This site poses a problem of mixed chemistry: a binder has to cover nonpolar side chains while accommodating the charged groups and exposed backbone that lie among them. The target is a response regulator from Luteibacter, possibly a single domain of it, and the binder is a nanobody. All complexes described here are models, and the binding outcomes drawn from them are predictions rather than measurements.

Target sequence: MSPAGAGLYLMTGPRIMLVEDEFLIAHVVSELLESEGMTVVGPYAAIQPAMAMLDGGERPDGAILDVNLAEQRVFSLADRLIELRVPIVFTTGYDASILPERYAGIPCLQKPVRIALVLDALGLTVPRSDETRPSSPREGQP

Starting nanobody: QVQLVESGGGLVQAGGSLRLSCAASGSTSLIFRMGWYRQAPGKQRELVAAILASGYTLYADSVKGRFTLSRDNAKNTVYLQMNSLKPEDTAVYYCNVRSYREYWGQGTQVTVSS

Here is the predicted structure of the unmutated complex.
């Protein structure tokens, strides 16, 4: 539990849009995001309120998009977020999901998602000073 | 394809300052994150600082308050202002850029002497 007075100034974590129509999944993912210091935008069970938020001029720091929501409607939202340079990650309940080619390279994670993988996909993980992530320069595809 | 040009490294006394820069060119319209990693001899590469297209900035705990990351959107260039440098900041610093592919600079040496 955070101290009462300090909470007002600590409510500025990264804003993550969550689009997921299954109530239990949306609730669990929201709690996990909040436990990591994120602010959840939504969760939205459909793309229309998410679009309305973007039309209102708001810009999240990242977005988690359920492919199974409504395949074509999720993709129109994805296109808007990519245009705004908001990092996105797709989630799916199927073993394999076929995404339009324009999303090649965008992570698509199998449900139930591991929150650490979601945050890494969105570019939001920062290792603690006493933790070292194994890494070497990764060669991009030619 | 994204090309990265890094500059600004060198040798500096403890307590001093350096400013690194990294300019991205090429297919830059999809870049959502730019930043710096560093690798000291015998250690794993670690994130130093990154900035999202939204402007949200991430810092490693070890550099908070001493390093400031900023970006010039018109030039697709990020700057890392490193103040109050310590010998433990000695490392090769790598520019890192993410679209949905990850790009790395060639690295620039920063050496902080006591």

Numbering is sequential along each chain and follows no antibody scheme. In the starting model, CDR1 residues T28 and S29 hydrogen-bond through their backbone to target R85, F32 rests on target P87, and R33 bonds to the backbone of target G123. In CDR2, L52 and S54 meet target D61, and Y56 lies against target P14. In CDR3, R98 bonds to the backbone of target D120, while Y100 bonds to that of target I88 and covers target G105, I106 and P107. This design is the current lead at the outset, and each trial is built on and compared with the current lead.

Trial 1 changes S to F at position 54, Y to P at position 100 and E to D at position 102. The combination is computed to be strongly unfavorable. No reliable pose emerges, so the new contacts are unknown. Proline cannot reproduce the tyrosine's hydrogen bond to target I88, nor phenylalanine the serine's to target D61, and either loss could matter.

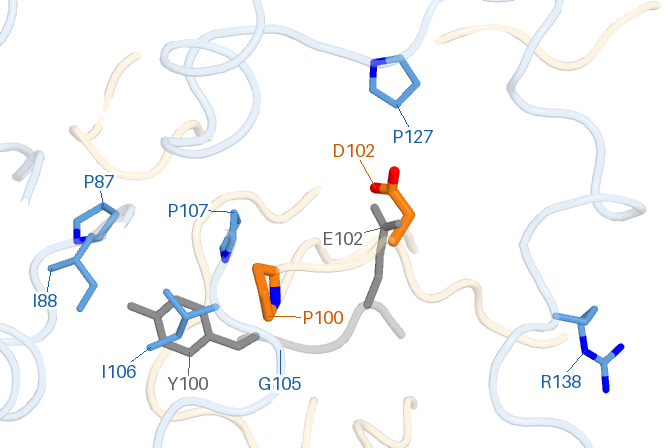
Y to P at position 100 and E to D at position 102, with old side chains gray, new ones orange, and target residues including I88, I106 and P107 blue. These views use one predicted model apiece and draw its polar contacts as dashes; the description keeps to bonds found in a majority of the models.

Trial 2, L to W at position 52 with A to S at position 53, is computed to be favorable. The leucine lay against target D61, whereas the tryptophan, in a shifted pose, contacts target M11, L124 and V126 and hydrogen-bonds to the backbone of G123. An indole offers both a broad nonpolar face and an NH donor, which plausibly outweighs the hydrogen bonds lost by binder R33 and S54. Binder S53 has no consistent partner. Both changes enter the current lead.

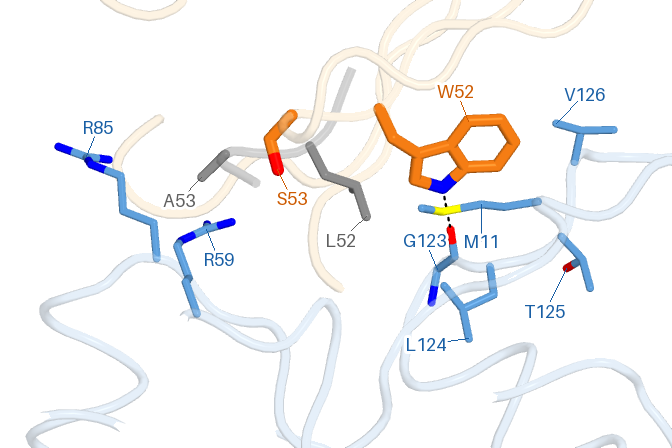
L to W at position 52 and A to S at position 53, with target M11, G123, L124 and V126.

Trial 3 pairs S to N at position 29 with F to Y at position 32, and the result is computed to be unfavorable. Binder position 29 loses its backbone hydrogen bond to target R85. The ring at 32 stays on target P87 but leaves L122 for R85 and V86. This trial alone cannot separate the two effects.

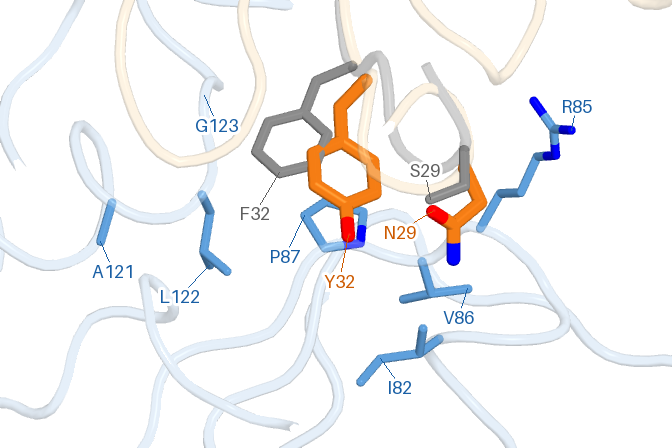
S to N at position 29 and F to Y at position 32, with target R85, V86, P87 and L122.

In trial 4, S to Y at position 29 and S to E at position 54 are together computed to be strongly unfavorable. The serines had offered a backbone bond to target R85 and a light touch on target M11 and D61, respectively. The variant cannot be placed with confidence, so repulsion between the new glutamate and target D61 is only a possibility.

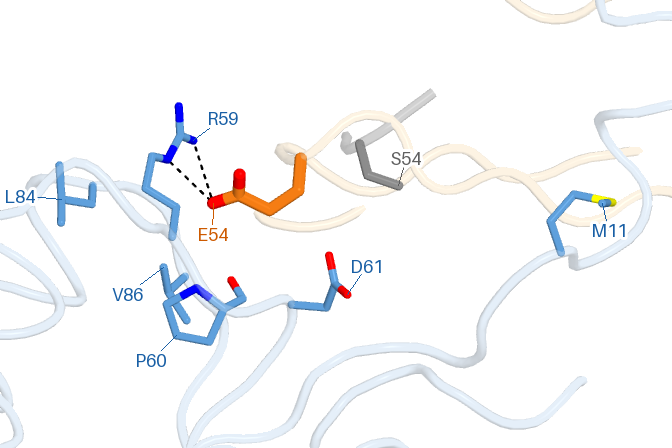
S to E at position 54, with target M11, R59 and D61.

Trial 5 combines F to Y at position 32, A to Y at position 50 and E to F at position 102. It is computed to be highly unfavorable, and the model settles on no dependable arrangement. Binder A50 had only grazed target V126, and binder E102 lay against target P127. Aromatic rings may crowd that stretch, though the change at 32 could also contribute.

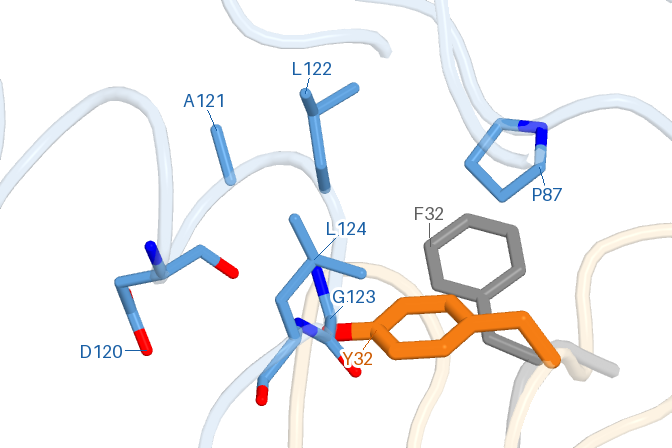
F to Y at position 32, with the variant laid onto the earlier design's pose near target P87 and L122.

Trial 6 makes one change, F to Y at position 32, which is computed to be unfavorable. As in trial 3, the ring gives up target L122 and lies against R85, V86 and P87. The pose shifts, with binder R33 and S53 gaining hydrogen bonds while binder S29 loses its own. The added hydroxyl appears to suit the nonpolar spot between target P87 and L122 poorly.

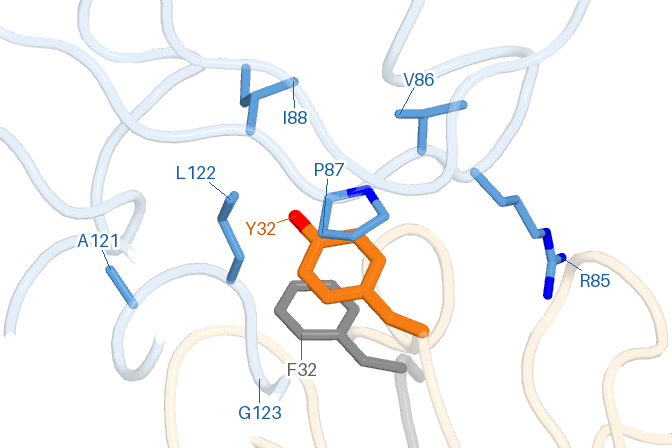
F to Y at position 32, with target R85, V86, P87 and L122.

Y to T at position 56, in trial 7, is computed to be favorable. Both side chains rest on target M11, so the local contact does not explain the gain. The smaller residue may let the nanobody reseat: binder R33 regains target G123, framework Y37 meets target V126, and framework R45 pairs backbone to backbone with target D130. In exchange, binder W52 leaves target V126, and binder E102 and W104 leave target P127. T56 is carried forward.

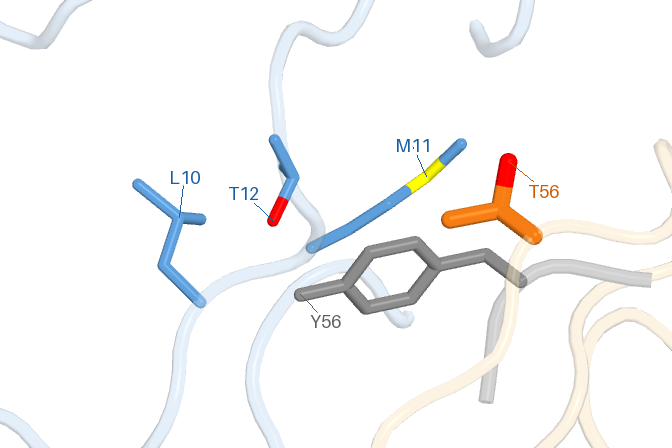
Y to T at position 56, with target L10, M11 and T12.

Trial 8 changes T to Y at position 28 and S to V at position 29, and is computed to be roughly neutral. In the current lead these residues only brush target R85, and their replacements find no steady contact, so little seems to be lost or gained. Neither change is kept.

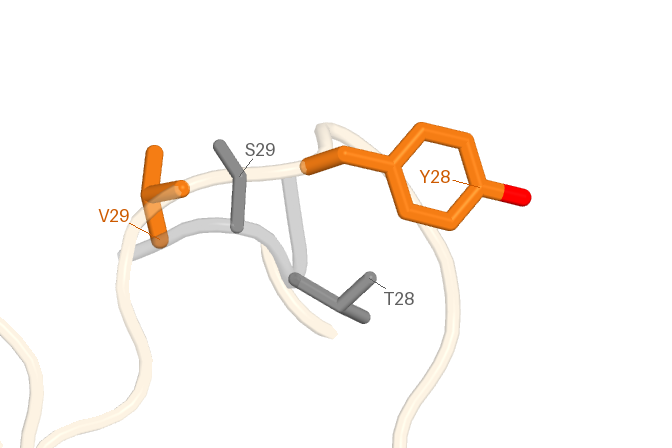
T to Y at position 28 and S to V at position 29, with the old binder laid onto the new pose and no target residue near enough to draw.

For trial 9 the change is L to W at position 58, computed to be strongly unfavorable. The leucine sits against target Y9, while the tryptophan contacts target L10 in a displaced pose. Binder R33 and Y37 both lose target V126, and Y37 also loses its bond to the backbone of target P127. The indole is probably too bulky to preserve that arrangement.

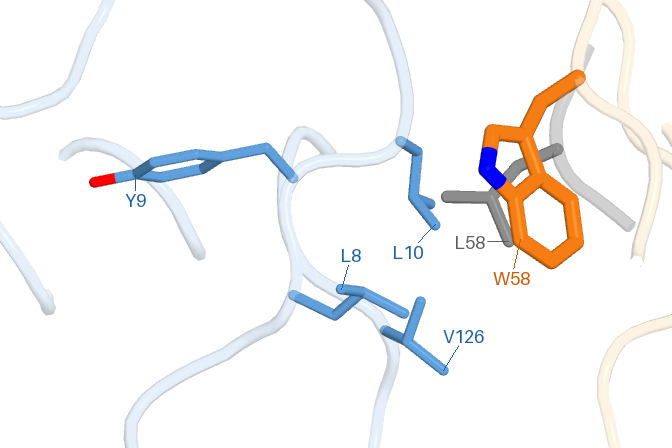
L to W at position 58, with target Y9, L10 and V126.

Trial 10 brings T to V at position 28 and Y to D at position 100, a pair computed to be very unfavorable. No trustworthy pose results. Binder T28 was marginal, whereas Y100 bonded to target I88 and covered I106 and P107. Putting a short, charged side chain on that nonpolar patch is the likelier cause, although it is not isolated.

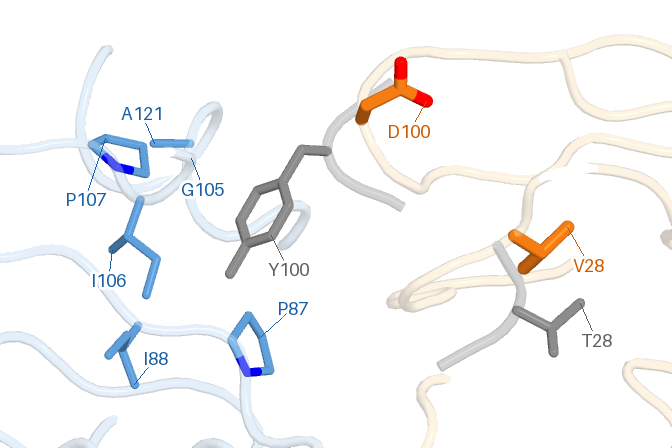
T to V at position 28 and Y to D at position 100, with target I88, I106 and P107.

With R to H at position 33 and Y to L at position 100, trial 11 is computed to be strongly unfavorable, and its binding geometry is uncertain. The arginine had reached the backbone of target G123 and T125, which histidine may be too short to do. Leucine is nonpolar but has no hydroxyl to offer target I88. Either change could be responsible.

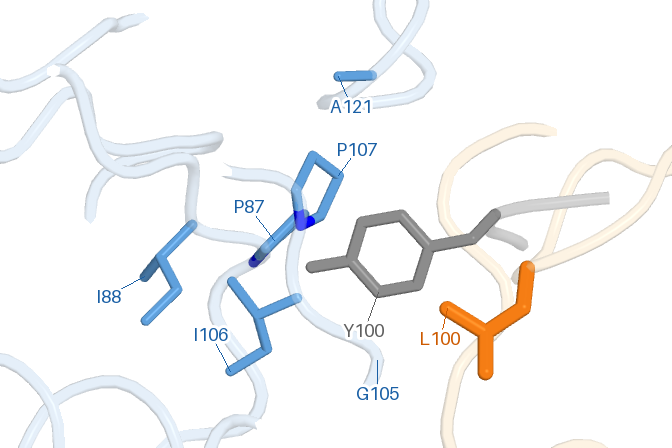
Y to L at position 100, with target I88, I106 and P107.

Trial 12 changes W to L at position 52, and this reversal is computed to be unfavorable. Leucine keeps target M11 but loses L124 and the hydrogen bond to G123, and several other binder contacts fall away. Because S53 stays in the binder, this comparison shows that the tryptophan itself contributes to the predicted binding.

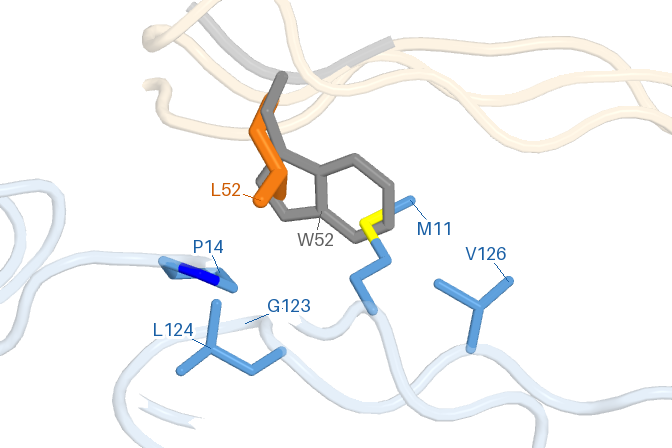
W to L at position 52, with target M11, G123 and L124.

Trial 13 joins F to W at position 32, L to I at position 58 and R to Q at position 98. The set is computed to be highly unfavorable. Although the pose moves, binder positions 32 and 58 retain their partners. Neutral glutamine loses both the salt bridge and the backbone bond to target D120, which makes position 98 the main suspect without proving it.

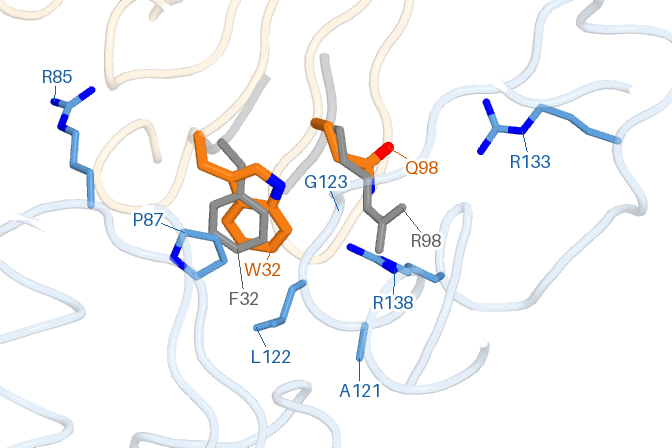
F to W at position 32 and R to Q at position 98, with target P87, L122, G123 and R138.

In trial 14, the changes are T to A at position 28, Y to G at position 100 and Y to H at position 103. They are computed to be strongly unfavorable and yield no credible pose. Binder T28 and Y103 had little or no contact, so the likeliest explanation is that glycine leaves nothing to cover target I106 and P107.

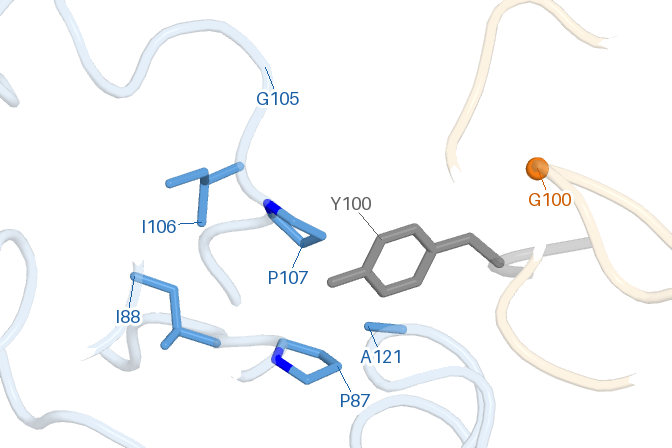
Y to G at position 100, with target I88, I106 and P107.

Trial 15, L to Y at position 30 with F to L at position 32, is computed to be very unfavorable. The new tyrosine reaches target I106 and the backbone of I88, but the leucine at 32 holds only target P87. As the pose shifts, framework R45 and L47 lose their backbone pairing with target D130 and R128. The local gain may come at the expense of these distant contacts.

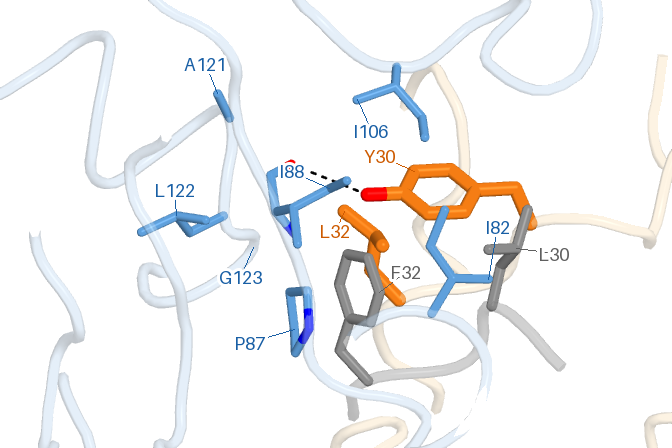
L to Y at position 30 and F to L at position 32, with target P87, I88, I106 and L122.

Trial 16 combines S to F at position 29, L to G at position 30 and E to Q at position 102. The outcome is computed to be favorable. Where serine only skimmed target R85, phenylalanine lies against target I82 and I106. Binder G30 makes little contact, binder Q102 has no steady partner, and binder F32 loses target L122. Covering the isoleucines plausibly drives the gain, perhaps helped by glycine's flexibility, but no change is isolated. All three join the current lead.

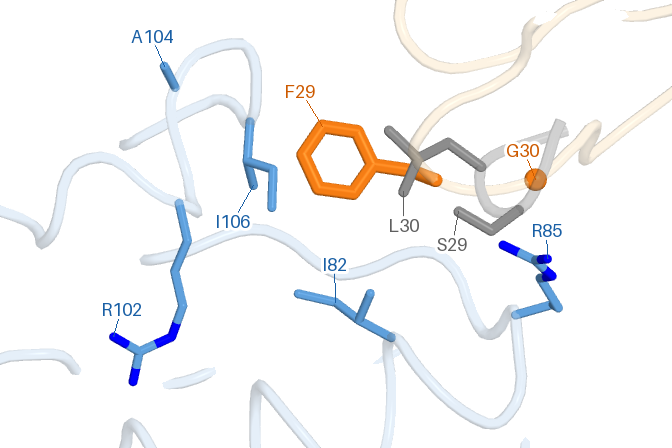
S to F at position 29 and L to G at position 30, with target I82, R85 and I106.

Trial 17 tests Y to K at position 100 alone, and it is computed to be strongly unfavorable. The tyrosine had bonded to the backbone of target I88 and rested on I88, I106 and P107; with lysine, no reliable complex is found. A flexible, charged chain seems a poor substitute for the ring, in line with the earlier combinations that removed it.

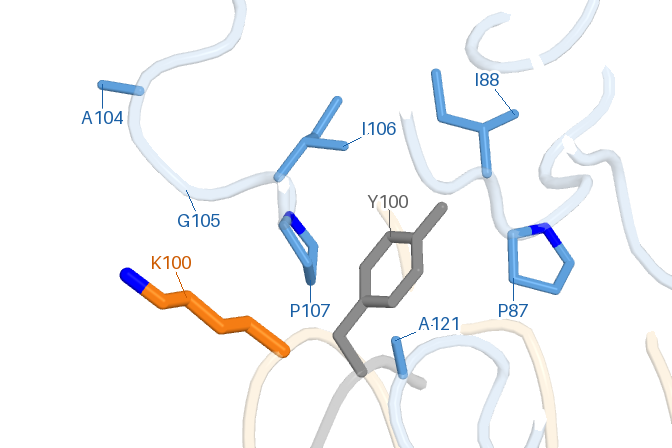
Y to K at position 100, with target I88, I106 and P107.

Trial 18 changes F to L at position 29 and S to D at position 54, which together are computed to be highly unfavorable. The pose is again uncertain. Leucine may cover target I82 and I106 less well than phenylalanine, and aspartate may be repelled by target D61, which the serine lightly touched. The two explanations cannot be separated.

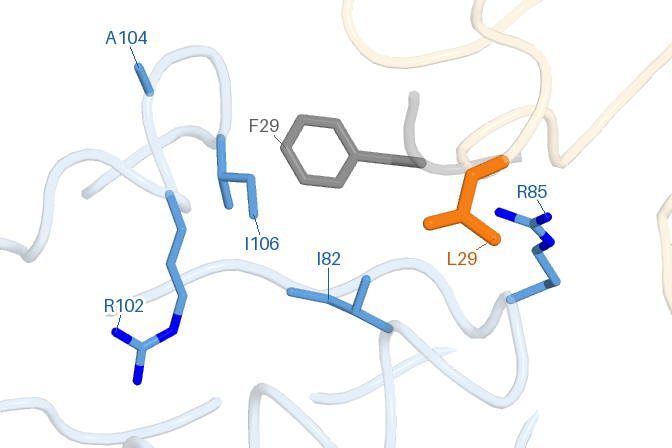
F to L at position 29, with the variant laid onto the earlier design's pose near target I82 and I106.

The best design overall comes from trial 16 and carries F29, G30, W52, S53, T56 and Q102. It is computed to be far more favorable than the start, and its interface is modelled with confidence.

Final sequence: QVQLVESGGGLVQAGGSLRLSCAASGSTFGIFRMGWYRQAPGKQRELVAAIWSSGTTLYADSVKGRFTLSRDNAKNTVYLQMNSLKPEDTAVYYCNVRSYRQYWGQGTQVTVSS

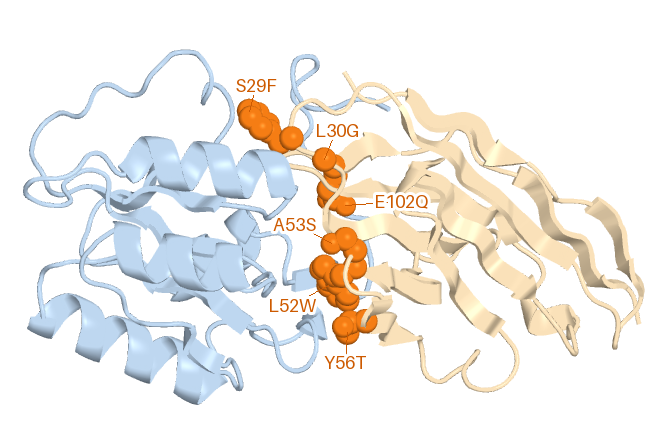
The whole final complex, with the target pale blue, the binder pale orange and side chains that differ from the start as orange spheres.

The predictions favor a binder that lays aromatic rings on this target's nonpolar patches and hydrogen-bonds to its exposed backbone. Tyrosine at binder position 100 does both around target I88, I106 and P107, as does tryptophan at 52 around target M11, L124 and G123. Phenylalanine is preferred to tyrosine at 32, over target P87. Moderate size suits two other positions, with threonine at 56 on target M11 and leucine at 58 on target Y9.

On the weaker evidence of combined changes, the predictions also favor phenylalanine at 29 against target I82 and I106, arginine at 33 for the backbone of target G123 and T125, and arginine at 98 for target D120. Framework Y37, Q44, R45, L47 and W104 line the target stretch from V126 to E131, so loop changes should be checked for their effect there. The models argue against replacing binder Y100, shrinking W52 to leucine, adding a hydroxyl at 32 or placing tryptophan at 58. Acidic or bulky residues at binder position 54, near target D61, also deserve caution, though they are only ever tested alongside other changes.